The binder covers a largely helical face of dynein 8 kDa light chain, flagellar outer arm-like, from Megalobrama amblycephala. Leucines and a methionine form a greasy patch there, with a pair of arginines nearby. The binder is an 84-residue minibinder that meets this surface with its first and third helices.

Target sequence: MAYTAGCLILTVLFGTGAYGSTSVMLRTAFDIHQSDMSDEMQHEALQVTLLAVNMYKEDNDIARYIKMQYERRHWGTWACIIGSSGYCVSPKAYSYIDFSVGDKKITLFRSS

Starting binder: MSKKLSSEERNRRNIEEFQAGLTQIALMMQAGADKDVLLKLLEEKLKEVRKILKQLDPDEKKDRKEFENFAEDYKDVINHLRRQ

Predicted complex (target, then binder):
């Protein structure tokens, strides 16, 4: 089945058309695996990540950017993990998301 | 009361525009857009958000924080592109 995770982002991306002749479709697939965030926060995570993966090549830089953006915008201390290593975390309520953007598997959560 | 409602509508529309602008920039970067084209658009958006910040009513603290976050977002991308 075709993933439709890009549908919400695609709608927002085409609403501005500021570059004019560009007909770039969203080429980055995304999927939200598990989250207790509000819909608004989930969409924010996808938007911040889309920007991060286009600004940085290395996972550490991508994760740092996402963490810093969430700490600027939201209360508390945040953590961002990219990859499939084993880990165990105790996120604060309503502040956890596990998702993928392209080939990046990402966990973002508020630790305090 | 009427002035507050009009201001809230304008701020909400502006917030949506700045969000869409960042998404557009990300798409253009993904498509390989020229750095100078990206910088010109980003610098225009940064100027717009700074103008809004100067004109915001002092009691619009939530909206001020939102626009401050956008200013930082656009500055982040500008600084990133200039370092390349």
């Amino acid at each position: 089945m075709a993933y439709t995770a890009g549908c919400l982002i695609l709608t927002v991306l085409f609403g501005t058309g500021a570059y004019g002749s560009t007909s770039v479709m969203l080429r980055t697939a995304f999927d939200i695996h598990q989250s207790d965030m509000s819909d608004e926060m989930q969409h924010e995570a996808l938007q911040v990540t889309l920007l991060a993966v286009n600004m940085y090549k290395e996972d550490n830089d991508i994760a740092r950017y996402i963490k810093m953006q969430y700490e600027r915008r939201h209360w508390g201390t945040w953590a961002c993990i990219i990859g499939s290593s084993g880990y165990c975390v105790s996120p604060k309520a309503y502040s956890y998301i596990d998702f993928s953007v392209g080939d990046k598997k990402i966990t973002l959560f508020r630790s305090s | 009361m009427s002035k507050k409602l009009s201001s809230e509508e304008r701020n909400r529309r502006n917030i949506e525009e700045f969000q869409a602008g960042l998404t557009q920039i990300a798409l253009m970067m993904q498509a390989g857009a020229d750095k100078d084209v990206l910088l010109k658009l980003l610098e225009e958006k940064l100027k717009e958000v700074r103008k809004i910040l100067k004109q915001l009513d002092p009691d619009e603290k939530k909206d001020r924080k939102e626009f401050e976050n956008f200013a930082e977002d656009y500055k982040d991308v500008i600084n990133h592109l200039r370092r390349q």

All structures here are computed, and every binding verdict comes from scoring those models, not from measurement. Each candidate edits the current lead, initially the starting binder, and is compared with it.

What does A26E do in the binder's first helix?

Prediction: The candidate is far inferior by the score. Binder Ala26 rests against target Leu50 and Leu51, and with glutamate the model finds no reliable placement for the binder. A longer, charged side chain probably suits this greasy spot poorly.

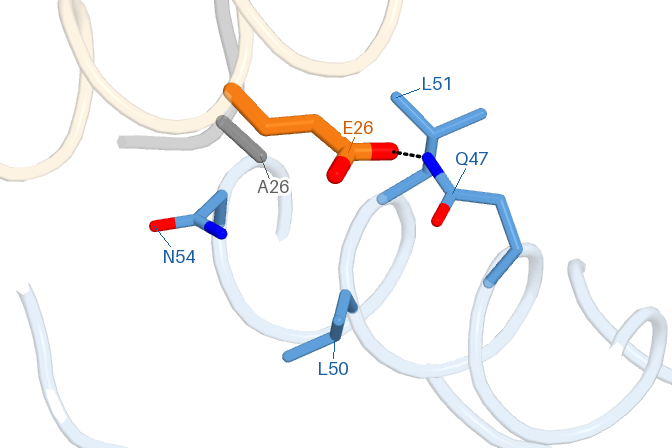
Close-up of A26E near target Leu50, Leu51 and Asn54, with the old side chain gray, the new one orange and target residues blue. Dashes in these pictures mark polar contacts in a single prediction; a bond that most other predictions lack is treated as absent in the text.

How does E72D+H80Y fare in the third helix?

Prediction: The score is essentially unchanged, and the starting binder remains the lead. The shorter Asp72 still lies against target Arg72, while Tyr80 preserves the histidine's contact with target Met55 and the hydrogen bond to its backbone. The binder shifts, trading target Leu13 for Leu10 and Leu26 without apparent benefit.

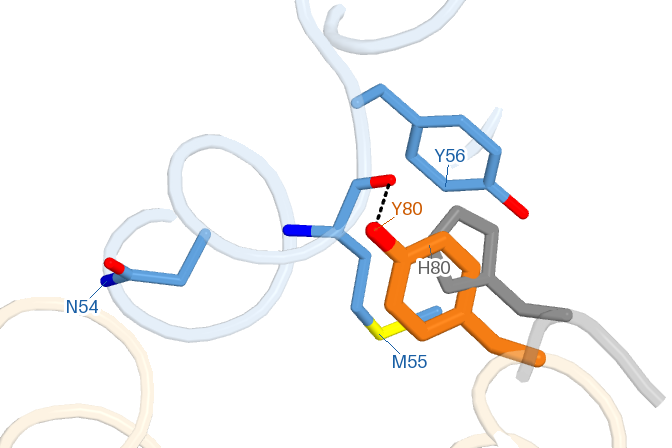
H80Y beside target Asn54, Met55 and Tyr56.

What follows from V77D+R83V?

Prediction: This candidate is expected to bind much more weakly, and its position is uncertain. Binder Val77 grazes target Leu51 and Met55, whereas binder Arg83 has no consistent partner. Charge beside those nonpolar residues is the likelier problem, though the edits are not separated.

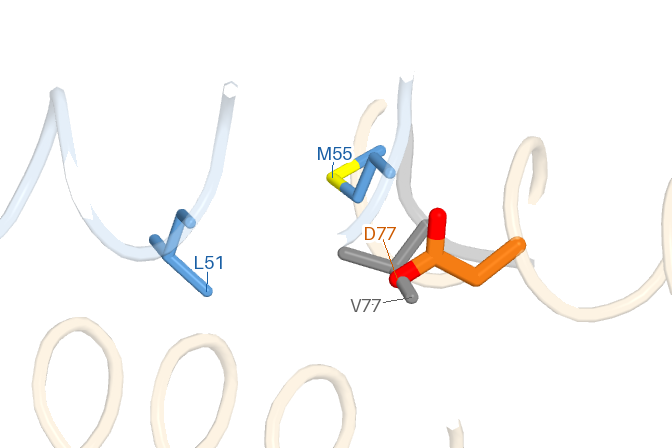
V77D beside target Leu51 and Met55.

What happens with E16Y+N69D?

Prediction: It is superior by the score and becomes the current lead. Binder position 16 has no lasting target contact with either side chain, and position 69 only brushes target Arg72 and Arg73. Elsewhere, binder Lys65 gains a hydrogen bond to the backbone of target Arg72, while contacts with target Leu13 and Tyr65 disappear. Both edits plausibly suit this positive region, one adding an acid beside it, but the contacts do not settle which matters.

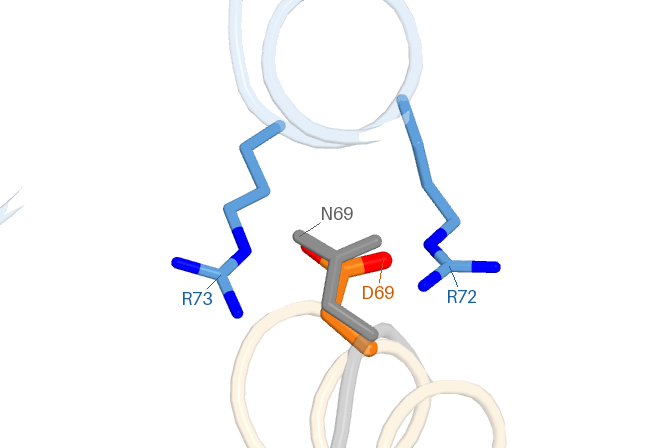
N69D near target Arg72 and Arg73.

How does D73K+D76A compare?

Prediction: Much weaker binding is predicted, with no dependable arrangement of the complex. In the lead, binder Asp73 forms salt bridges with target Arg72 and Arg73, and binder Asp76 pairs with Arg72 and hydrogen-bonds to target Gln69. Removing both acids and placing lysine opposite the arginines probably turns attraction into repulsion.

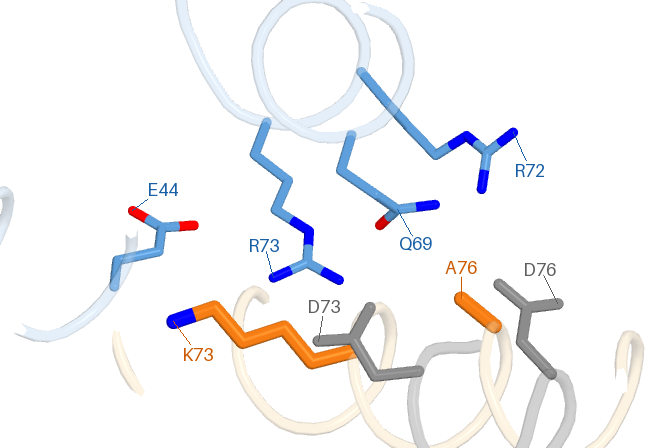
D73K+D76A near target Gln69, Arg72 and Arg73.

What is the effect of E72Q+V77M?

Prediction: The score marks it as far inferior, and the model cannot seat it with confidence. Binder Glu72 lies against target Arg72, and Val77 now nestles against target Leu51 and Met55. Glutamine gives up a charge and methionine needs more room, so either could be responsible.

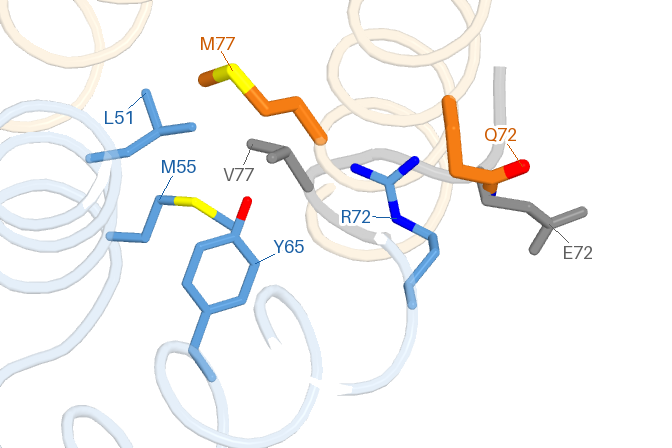
E72Q+V77M with target Leu51, Met55, Tyr65 and Arg72.

Where does A26Q+L27F leave the design?

Prediction: It is predicted to bind far more weakly, with no trustworthy pose. Binder Ala26 sits on target Leu50 and Leu51, its backbone hydrogen-bonded to target Asn54, while binder Leu27 touches target Leu10, Leu26 and Leu50. Enlarging both neighbours may hold the helix away from this surface.

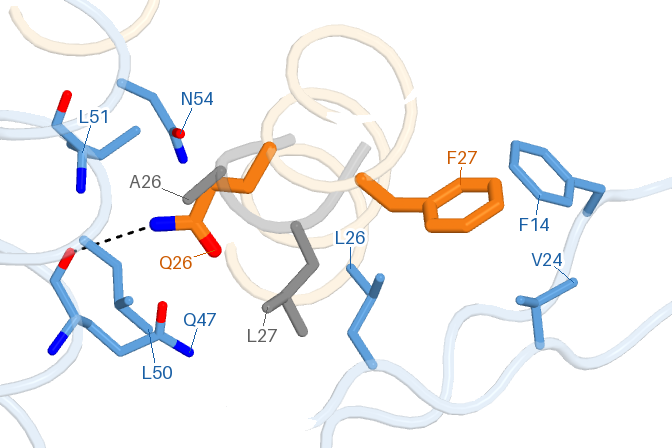
A26Q+L27F near target Leu26, Leu50, Leu51 and Asn54.

What does I25N change?

Prediction: This candidate is greatly inferior by the score, and its placement is unresolved. Binder Ile25 only skims target Leu51, so lost contact hardly explains the result. A polar asparagine may instead disturb the binder's own packing.

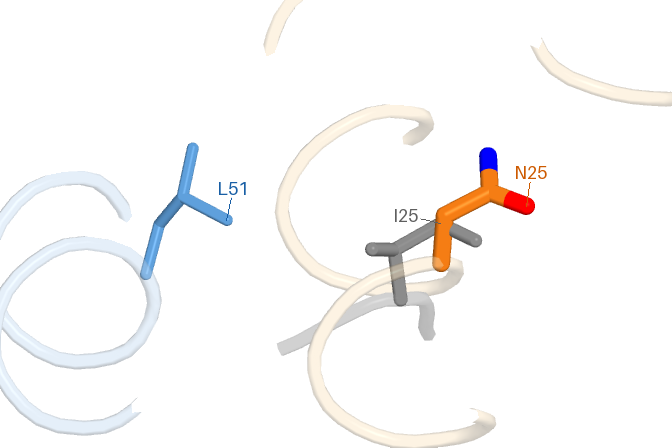
I25N near target Leu51.

How does V77T fare?

Prediction: Binding is expected to be much weaker, and no convincing complex emerges. Threonine has nearly the shape of binder Val77 but replaces a methyl with a hydroxyl. That this alone is so costly suggests the site against target Leu51 and Met55 needs a nonpolar side chain.

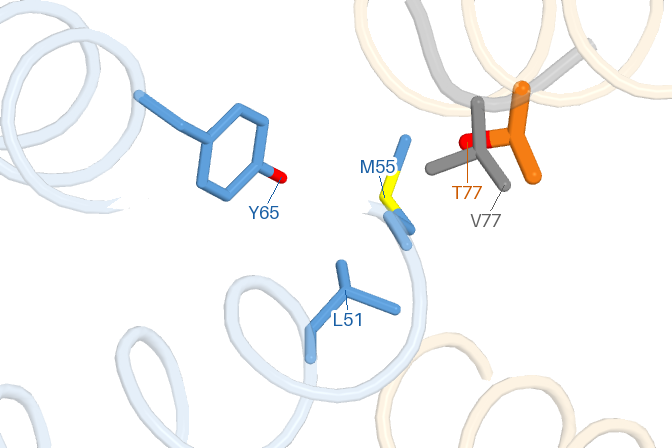
V77T with target Leu51, Met55 and Tyr65.

What comes of D76N+H80Y?

Prediction: By the score, it is far inferior. Binder Asn76 loses the salt bridge to target Arg72 and keeps only a glancing contact with target Gln69. Binder Tyr80 still touches target Met55 but loses the histidine's backbone hydrogen bond and its contact with target Tyr56. Binder Met29 and Val77 also leave Met55, and a new salt bridge from binder Arg12 to target Glu40 does not compensate. Since H80Y was tolerated in an earlier pair, suspicion leans toward the lost acid.

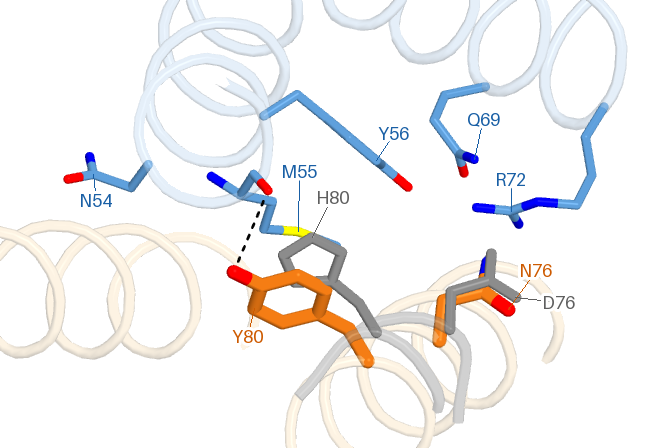
D76N+H80Y with target Met55, Tyr56, Gln69 and Arg72.

What about M28E+E44K?

Prediction: The pair is predicted to bind much more weakly, leaving the pose in doubt. Binder Met28 makes only light contact with target Phe14, and binder Glu44, in the second helix, has no regular target partner. These contacts do not account for so large a drop.

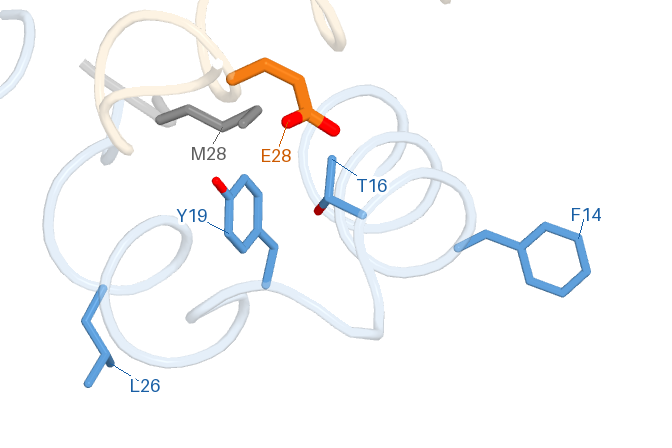
M28E near target Phe14, Thr16, Tyr19 and Leu26.

How does L27R+Q30N compare?

Prediction: It proves far inferior by the score, without a credible docking position. Arginine puts charge where binder Leu27 meets target Leu10, Leu26 and Leu50. Asparagine may also be too short to keep the hydrogen bond from binder Gln30 to target Thr28.

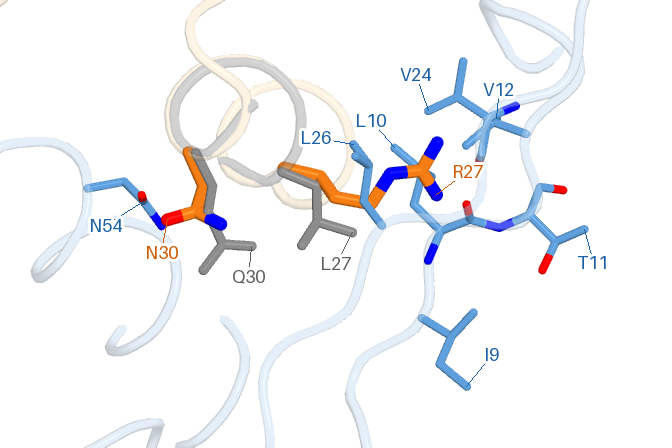
L27R+Q30N laid onto the earlier design's pose, near target Leu10, Leu26 and Asn54.

What does A26T do?

Prediction: Much weaker binding is predicted. Binder Thr26 still touches target Leu50 and Leu51, but its backbone no longer bonds to target Asn54, and the binder shifts. Some new contacts form, yet binder Leu27 leaves target Leu50, Met29 leaves target Met55, and Lys65 loses its hydrogen bond. Even a modest enlargement seems too much for this close fit.

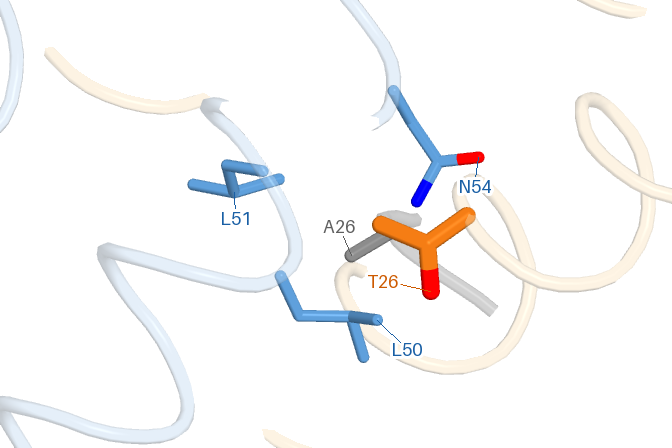
A26T with target Leu50, Leu51 and Asn54.

What is the result of L22M+V77I?

Prediction: The candidate is inferior by the score. Binder Met22 settles against target Gln47 and Leu51 more fully than the leucine does, but binder Ile77 keeps only Leu51 and loses target Met55. Valine may fit that site better, although neither edit is tested alone.

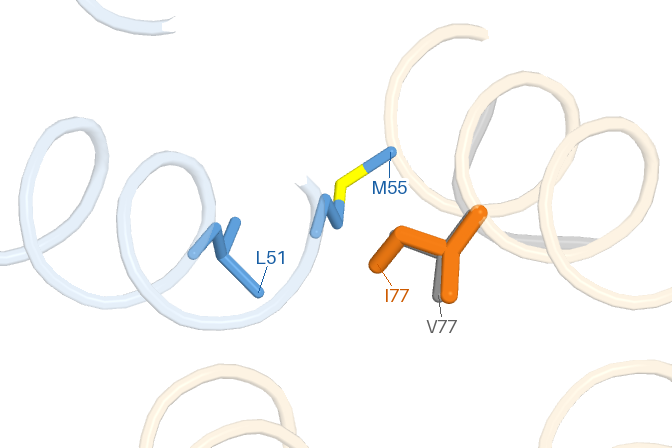
V77I near target Leu51 and Met55, with the old binder laid onto the new pose.

How does D69N+H80F fare?

Prediction: It is expected to bind more weakly. Binder Asn69 touches target Arg72 but offers no charge. Binder Phe80 stays on target Met55, yet its ring cannot hydrogen-bond to that backbone, and contact with target Tyr56 goes. Binder Lys65 and Asp76 lose hydrogen bonds too, so the cost may be spread across the helix.

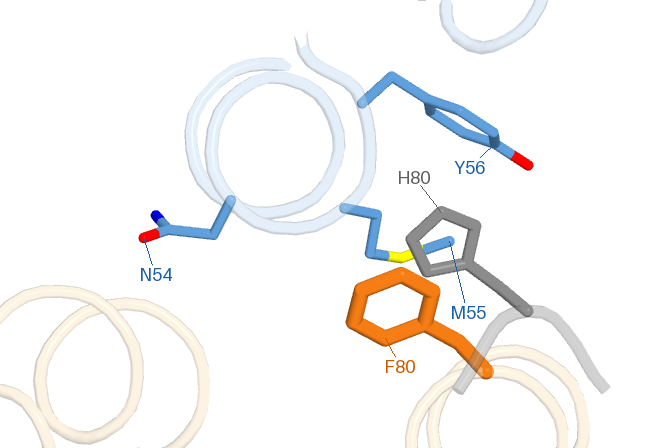
H80F beside target Asn54, Met55 and Tyr56.

What happens with A31P+L41H?

Prediction: The score is far inferior, and the binder's location becomes unclear. Binder Ala31 touches target Leu26 at the end of the first helix, where proline could distort the backbone. Binder Leu41 makes no sustained target contact, so histidine there might act through the fold.

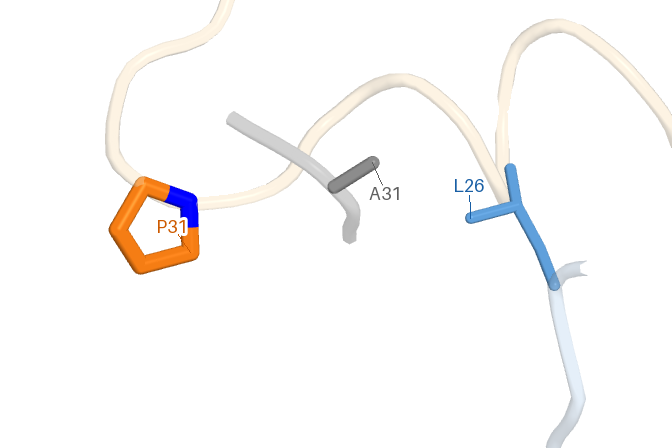
A31P laid onto the earlier design's pose, near target Leu26.

What does T23I do?

Prediction: It is predicted to bind more tightly and takes over as the current lead, keeping E16Y+N69D. Binder Thr23 hydrogen-bonds to target Gln47, whereas isoleucine gives up that bond and leans on target Ile9. The binder shifts, bringing its Leu22 onto target Gln47 and Leu51 and its Asp69 into a backbone hydrogen bond with target Arg72. The new packing apparently outweighs lost contacts with target Leu10, Met55 and Tyr56.

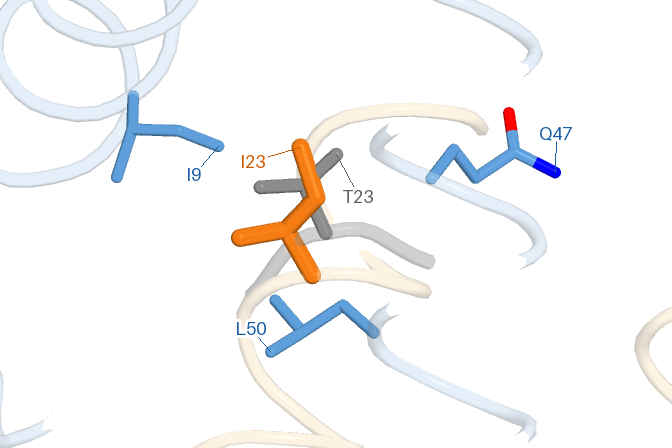
T23I with target Ile9, Gln47 and Leu50.

How does A20V+A26H compare?

Prediction: This pair is far inferior by the score, with no assured pose. Binder Ala20 touches target Val12, and binder Ala26 still faces target Leu50 and Leu51. Crowding by histidine would fit the other results at position 26, though valine may contribute.

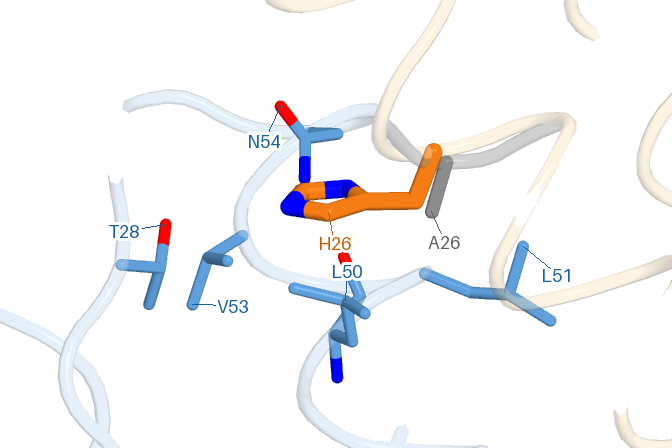
A20V+A26H is represented by A26H, laid onto the earlier design's pose near target Leu50, Leu51 and Asn54.

What follows from Q19S+F70K?

Prediction: Tighter binding is predicted, making this the current lead. Binder Ser19 retains the glutamine's hydrogen bond to target Gln47 and adds one to target His43. Binder Lys70 bonds to Gln47, which the phenylalanine only grazes, though it brings positive charge near target Arg73. As the pose shifts, binder Tyr16 reaches target His43 and Ile23 reaches target Leu46, while Ala26 leaves target Leu51 and Asp76 leaves target Gln69. The added hydrogen bonds plausibly help, but neither edit can claim the gain alone.

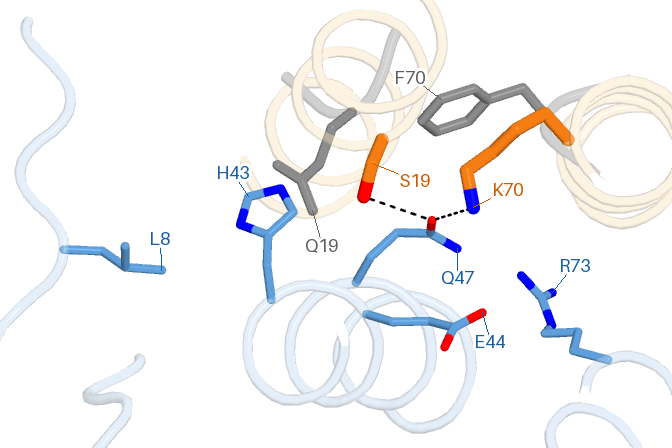
Q19S+F70K with target His43, Gln47 and Arg73.

The best design overall carries E16Y+Q19S+T23I+N69D+F70K. It is far superior to the starting binder by the score, and its interface is modelled with confidence.

Final binder: MSKKLSSEERNRRNIYEFSAGLIQIALMMQAGADKDVLLKLLEEKLKEVRKILKQLDPDEKKDRKEFEDKAEDYKDVINHLRRQ

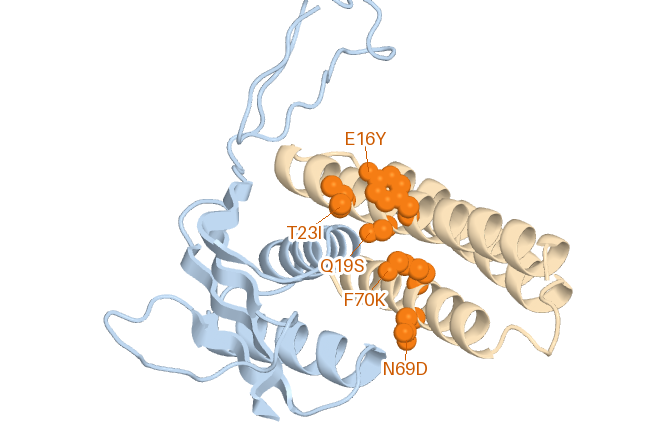
The whole final complex, with the target pale blue, the binder pale orange and side chains that differ from the start as orange spheres.

The predictions favor a snug nonpolar centre: binder Leu22, Ile23, Ala26 and Val77 covering target Leu46, Leu50 and Leu51. Position 26 does best as a tiny alanine, position 23 with a greasy branched side chain, and position 77 as valine.

Around that centre, they favor acids at binder positions 69 and 73 facing target Arg72 and Arg73, with Glu72 and Asp76 retained nearby. Hydrogen-bonding side chains at binder positions 19 and 70 suit target Gln47, with Ser19 also reaching target His43. At the edges, binder Tyr16 lies on target His43, His80 on target Met55, and Gln30 bonds to target Thr28.

The models argue against enlarging binder position 26, making positions 25 or 77 polar, or stripping the acids that face the arginines. Bulk or charge at binder position 27 also looks risky, though that evidence comes only from paired edits.